# Editing a nanobody against a bacterial TPR_3 protein

The starting design is a 119-residue nanobody modelled against a largely helical patch of the bacterial tetratricopeptide protein TPR_3. All structures and binding effects here are computed, not observed.

Target: MADTKTQTTTGATGATTDDKFKIPPAVMQKYPDLVALIKETESMTDAERTYWFQILPIMTDEQVNKLRGILAKEKEQLSKLDKEYEAELKRINDKHLLEWKEFETKKAREERKNAEAKAEVEDKKAEEDVLAQLNNV

Starting nanobody: QVQLQESGGGLVQSGGSLRLSCAASRNISDIFAIGWYRQAPGNQRELVASIIEYSNIYYVDSVKGRFTISRDIAENTVYLQMNSLNPEDTAVYYCKGIELGDDLLLGYWGKGTQVTVSS

Structure prediction before any mutation:
């Protein structure tokens, strides 16, 4: 959502990869922040973005400030929601990771206990076998 | 919910005139911008004219001097007077309203009205 790229105009022509919107050069120079906001807002279609780029040169400062304020606030609200979502994902993932580690630790303890018990039984059986052989002979 | 209804389209000979109307379901003095778009077959929808609040009017270069956008607050209607029409003006014409509320930008489209200019 918040990926912003700086574009540098070459010294030959002013043509950019943003020719889709036909943004007037004066608009790019005077309102670079607003151009970025209009491009990134999710509530606009491309036709609506083009509308704003076409009328910006004739808007008053008060009208521009109204539009800028709304779009900036929308971006801030979406950023806040994204941060809350990422924090909740992290909390859930950390909880699941902890539960998985506890499961693996319990499983490893049980496997060690079983192996120790099996080894003890085998040791006792070997001891009994040796004793049996001594009696036979 | 804002409703926009266009009327006034039709068939006209080259050089003729038409007046399109865009009636709004609520007070147009509360709407930030009202404008007209058009879409010819095979083309993208393009802005033709727009009134921004009460003071600023935009026209695309191809209609300057021939088209006039105006409003009648008492009738809650925005008009597009189209003079000296030529076949290249043939398109579906759409009205669009834009509201700027607290923390909110809302757009409303009409359903469109066909304008056909015969040679």
């Amino acid at each position: 959502m918040a990926d912003t790229k700086t574009q540098t105009t070459t010294g030959a022509t002013g043509a950019t990869t943003d020719d889709k919107f036909k943004i007037p050069p004066a608009v790019m120079q005077k309102y670079p922040d607003l151009v970025a906001l209009i491009k990134e807002t999710e509530s606009m279609t491309d036709a609506e973005r083009t509308y704003w780029f076409q009328i910006l040169p004739i808007m008053t400062d008060e009208q521009v400030n109204k539009l800028r304020g709304i779009l900036a606030k929308e971006k801030e609200q979406l950023s806040k929601l994204d941060k809350e979502y990422e924090a909740e994902l992290k909390r859930i993932n950390d909880k699941h990771l902890l539960e998985w580690k506890e499961f693996e630790t319990k499983k490893a303890r049980e496997e060690r206990k079983n192996a120790e018990a099996k080894a003890e039984v085998e040791d006792k059986k070997a001891e009994e076998d040796v004793l049996a052989q001594l009696n036979n002979v | 919910q804002v409703q926009l209804q266009e009327s006034g389209g039709g068939l006209v000979q080259s050089g003729g005139s038409l007046r399109l109307s865009c009636a709004a379901s609520r007070n147009i003095s509360d709407i930030f911008a009202i404008g007209w778009y058009r879409q010819a077959p095979g083309n993208q929808r393009e802005l033709v004219a727009s009134i921004i609040e009460y003071s600023n009017i935009y026209y695309v270069d191809s209609v300057k001097g021939r088209f006039t956008i105006s409003r009648d607050i008492a009738e809650n209607t925005v008009y597009l007077q189209m003079n000296s029409l030529n076949p290249e003006d043939t398109a579906v014409y759409y009205c669009k309203g834009i509201e700027l509320g607290d923390d909110l930008l809302l757009g409303y489209w009409g359903k469109g009205t066909q304008v056909t200019v015969s040679s």

Numbering is sequential along each chain, with no antibody scheme. The binder's framework residues Y37 and L47, with S50 of CDR2, surround target Y51, while F32 of CDR1 rests on target W52 and Q63. The rest of CDR2 runs along target Q54, I55 and I58 toward Q63 and K66. CDR3 covers target W52 and I70, flanked by salt bridges to target E48 and K73.

## Y58F

Provided Y58F is present in CDR2, the binder's predicted hold tightens. The ring still packs on target Q54 and I55, and binder I52 gains contact with target I58. Shedding the hydroxyl probably suits this partly greasy surface. This mutant becomes the running best.

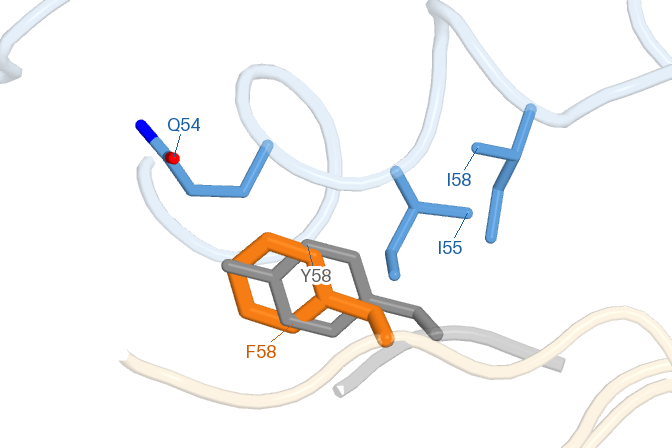
Y58F beside target Q54, I55 and I58, with the old side chain gray, the new one orange and target residues blue. Each close-up shows one of several predicted models, with close polar atoms joined by dashes; the description keeps to bonds found in a majority of the models.

## F32V + D102F

Our calculations indicate that F32V + D102F strongly disfavors binding, and the pair is dropped. No reliable pose emerges. In the running best, binder F32 lies against target W52, M59 and Q63, a span valine may be too short to cover. CDR3's D102 only grazes the target, but its replacement could also matter.

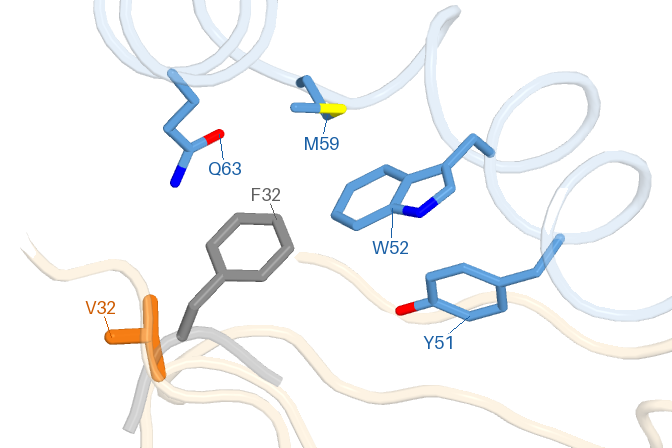
F32V laid onto the earlier pose, with target Y51, W52, M59 and Q63.

## F32W + L100T

If F32W + L100T is made, the binder is expected to bind worse, so neither edit stays. The larger CDR1 ring leaves target M59 and reaches K66 and L67. In CDR3, threonine hydrogen-bonds to target K66 and touches I70 but gives up leucine's contact with L67. The new contacts evidently bring no net benefit.

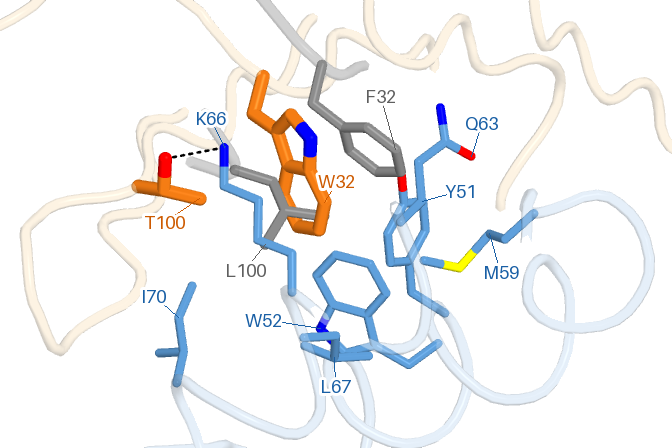
F32W + L100T among target Y51, W52, M59, Q63, K66, L67 and I70.

## E53D + I57M

The modelled interface with E53D + I57M, both in CDR2, is about as good as that of the running best, which stays. The shorter acid keeps the hydrogen bond to target Q63, and methionine, like isoleucine, merely brushes target I58.

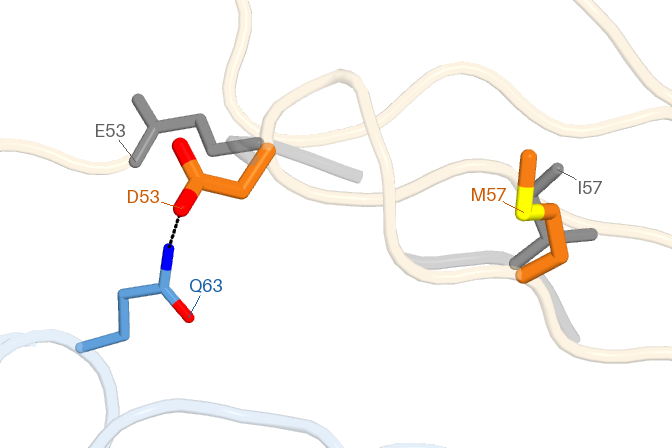
E53D + I57M with target Q63.

## Y54R + D102H

With Y54R + D102H present, the predicted hold loosens, and the pair is discarded. Binder position 54 in CDR2 has no stable contact either way, and histidine loses aspartate's faint touch on target K66 and I70. Elsewhere, polar contacts form while packing on target I58 and L67 disappears. Added positive charge near a lysine-bearing helix might hurt, but the contacts do not settle it.

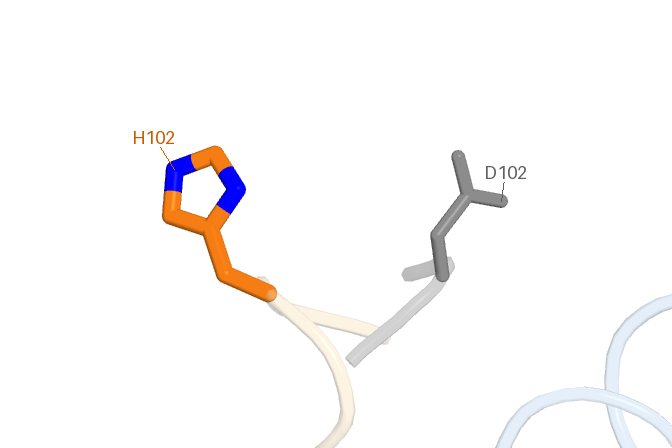
D102H, with the old binder laid onto the new pose and no target residue near enough to draw.

## F58R

The calculations indicate that F58R strongly disfavors the complex, so phenylalanine stays. The mutant has no dependable pose. A flexible, charged side chain presumably cannot replace the flat ring lying on target Q54 and I55.

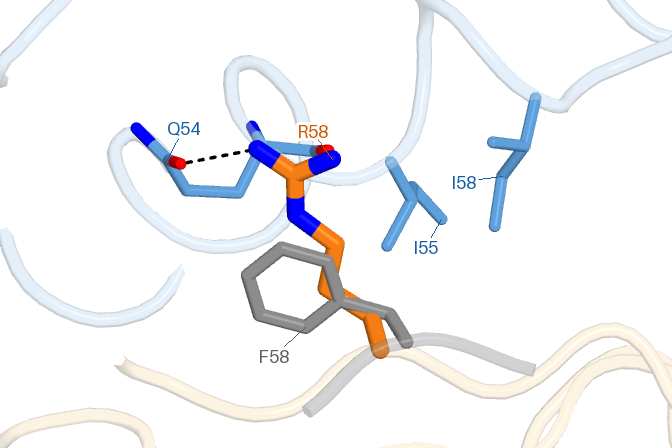
F58R with target Q54, I55 and I58.

## I57T + D103T

If I57T + D103T is made, predicted binding improves, giving a new running best. Binder position 57 remains marginal to the interface. In CDR3, position 103 trades its salt bridge to target K73 for packing on Q77 and a backbone-to-backbone hydrogen bond with E74. Binder I52 and E53 also settle against target Q63, and E53 pairs with target K66. The CDR3 change looks more consequential, but neither edit is tested alone.

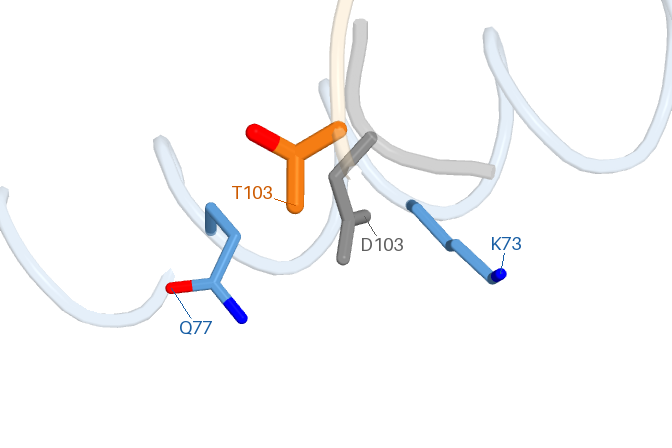
D103T near target K73 and Q77, with the old binder laid onto the new pose.

## L104R + G107Y

The interface computed for L104R + G107Y, both in CDR3, improves on the running best, and both edits are carried forward. Arginine packs on target E74, which leucine only skimmed. Where glycine had no lasting contact, tyrosine packs on target E48 and hydrogen-bonds to W52. Charge complementarity and added contact surface could each contribute.

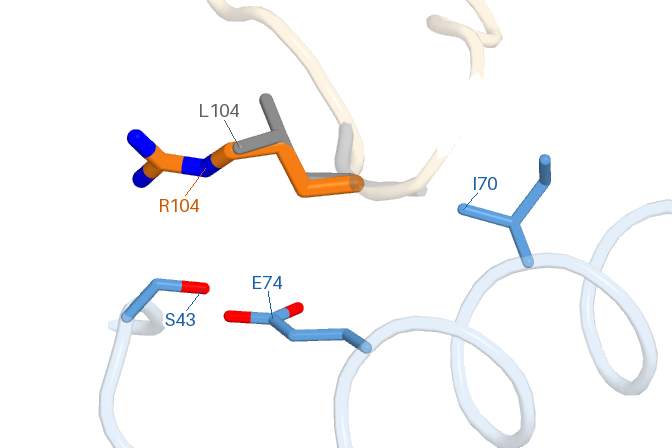
L104R with target S43, I70 and E74.

## F58L + L105W

With F58L + L105W in place, the modelled hold loosens sharply, and both are dropped. Leucine at binder position 58 keeps target Q54 but loses I55. In CDR3, L105 nestles among target W52, L67, I70 and L71, whereas tryptophan leaves W52 and extends to S43 and M44. Either change could spoil the hydrophobic fit.

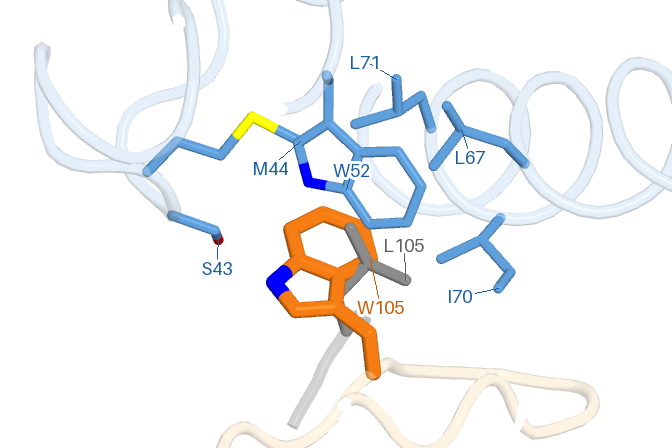
L105W among target S43, M44, W52, L67, I70 and L71.

## T103S

Our calculations find T103S roughly neutral for binding, and threonine is retained. Serine touches target K73 and hydrogen-bonds to Q77. The backbone bond to target E74 goes, as does binder R104's packing there, so those contacts appear replaceable.

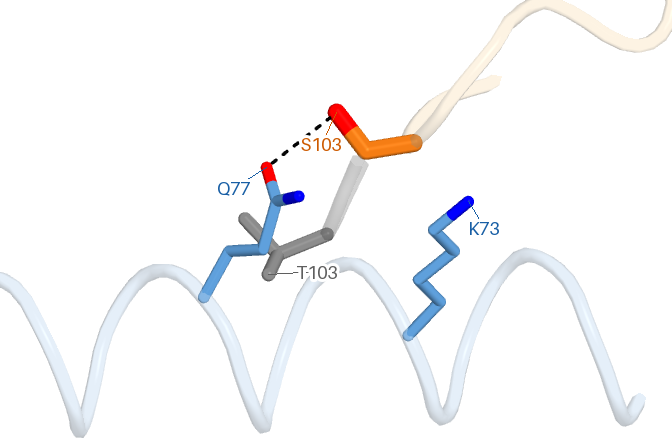
T103S beside target K73 and Q77.

## L105F

If L105F is made, the binder should bind worse in the model, so leucine stays. The ring keeps all of leucine's partners and adds target M44, but binder F32 loses target K66, and binder T103 and R104 disengage from target E74. The extra bulk probably shifts the loops.

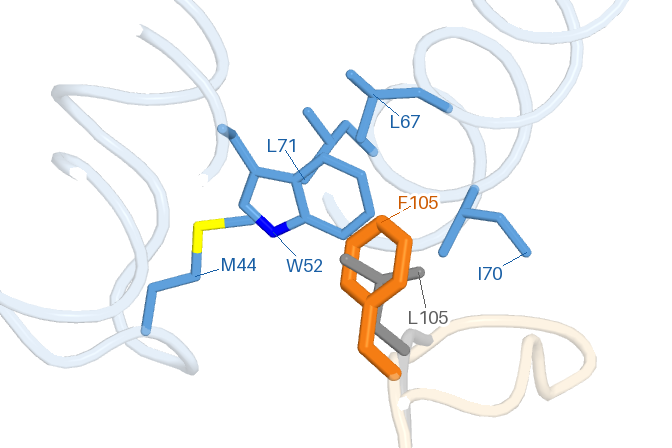
L105F among target M44, W52, L67, I70 and L71.

## F32L + I52V

The predicted interface for F32L + I52V is far poorer than that of the running best, which stands. Leucine in CDR1 no longer reaches target K66, and valine in CDR2 exchanges target I55 and Q63 for I58. Binder E53 loses its salt bridge and N56 its bond to target Q63. Shrinking both side chains may undermine the neighboring polar contacts.

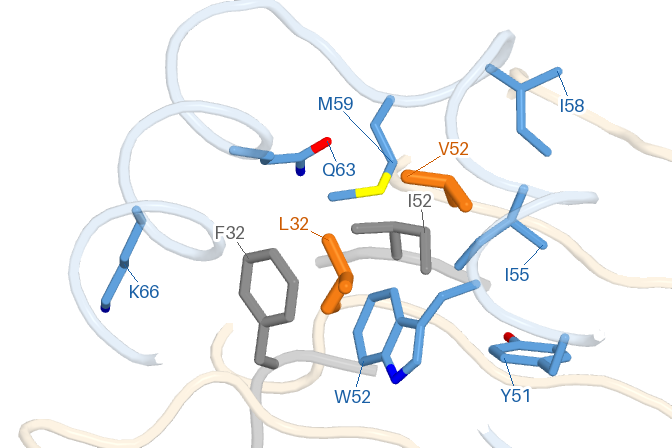
F32L + I52V with target Y51, W52, I55, I58, M59, Q63 and K66.

## T57Y + L105W

Provided T57Y + L105W is present, the expected hold weakens greatly, and the pair is set aside. Tyrosine, like threonine, scarcely meets target I58. Tryptophan keeps leucine's partners and adds target K66, while binder F32 loses K66 and S50 stops packing on target Y51. Given L105F, crowding at position 105 is the likelier cause.

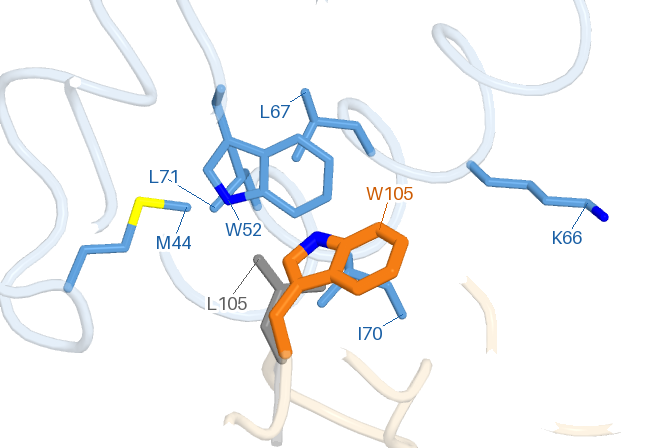
L105W with target M44, W52, K66, L67, I70 and L71.

## E53Y

The calculations indicate that E53Y disfavors complex formation, so glutamate remains. The acid hydrogen-bonds to target Q63 and pairs with K66, while tyrosine only grazes Q63. Binder N56 loses its bond to that glutamine too. Together with the tolerated aspartate, this suggests that the site prefers a carboxylate.

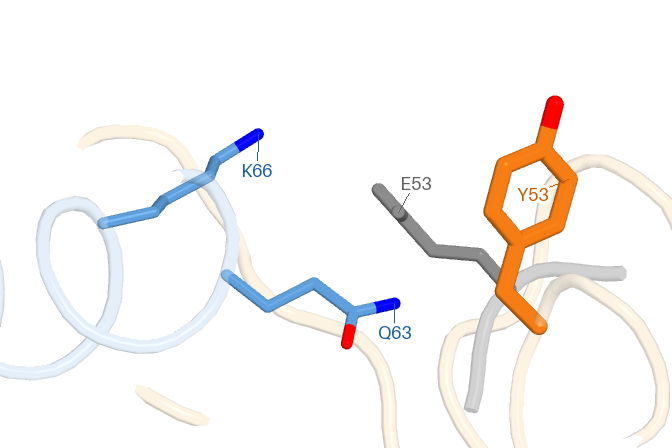
E53Y beside target Q63 and K66.

## I52P + D102R

If I52P + D102R is made, predicted binding worsens, and neither edit is kept. Proline abandons target I55 and Q63 for I58, and CDR2 rearranges, with binder E53 now bonding to target Q63 through backbone and S55 forming new hydrogen bonds. Arginine at binder position 102 stays peripheral. Proline may distort the loop, though the arginine's charge could contribute.

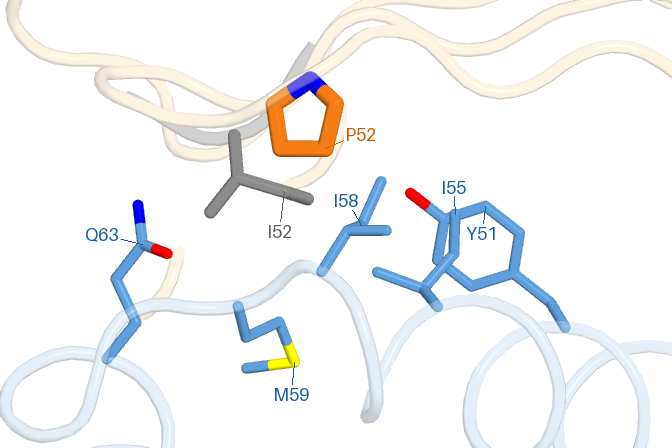
I52P with target Y51, I55, I58, M59 and Q63.

## What the target asks of a binder

The best design overall carries I57T + Y58F + D103T + L104R + G107Y. It has a confidently modelled interface and is predicted to bind far better than the start.

Final nanobody: QVQLQESGGGLVQSGGSLRLSCAASRNISDIFAIGWYRQAPGNQRELVASIIEYSNTFYVDSVKGRFTISRDIAENTVYLQMNSLNPEDTAVYYCKGIELGDTRLLYYWGKGTQVTVSS

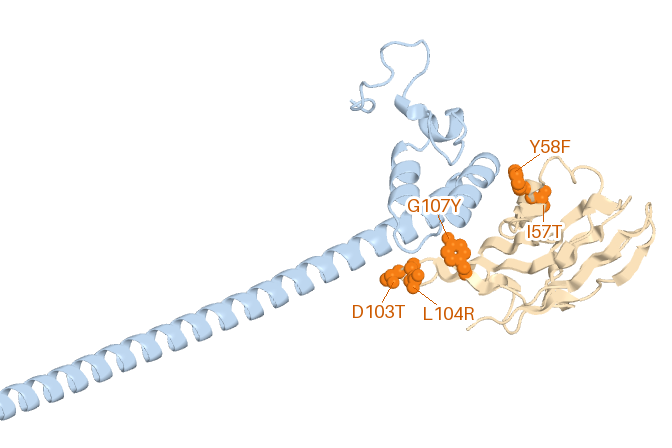
The final complex, with the target pale blue, the binder pale orange and side chains changed from the start as orange spheres.

The predictions favor a closely fitted hydrophobic core: binder F58 on target Q54 and I55, and binder L105 among target W52, L67, I70 and L71. Binder F32 and I52 also look best left alone, although they change only in paired edits. Binder L47, S50 and I98, all unedited, cover target Y51.

Around this core, the models favor an acid at binder position 53 facing target Q63 and K66, and a small hydroxyl side chain at 103 near target Q77. Binder R104 and Y107 help as a pair, with Y107 joining binder K96 at target E48.

The predictions argue against arginine at binder position 58, aromatics at 105 and tyrosine at 53. Touching more target residues is not enough when the added bulk appears to unseat neighboring contacts.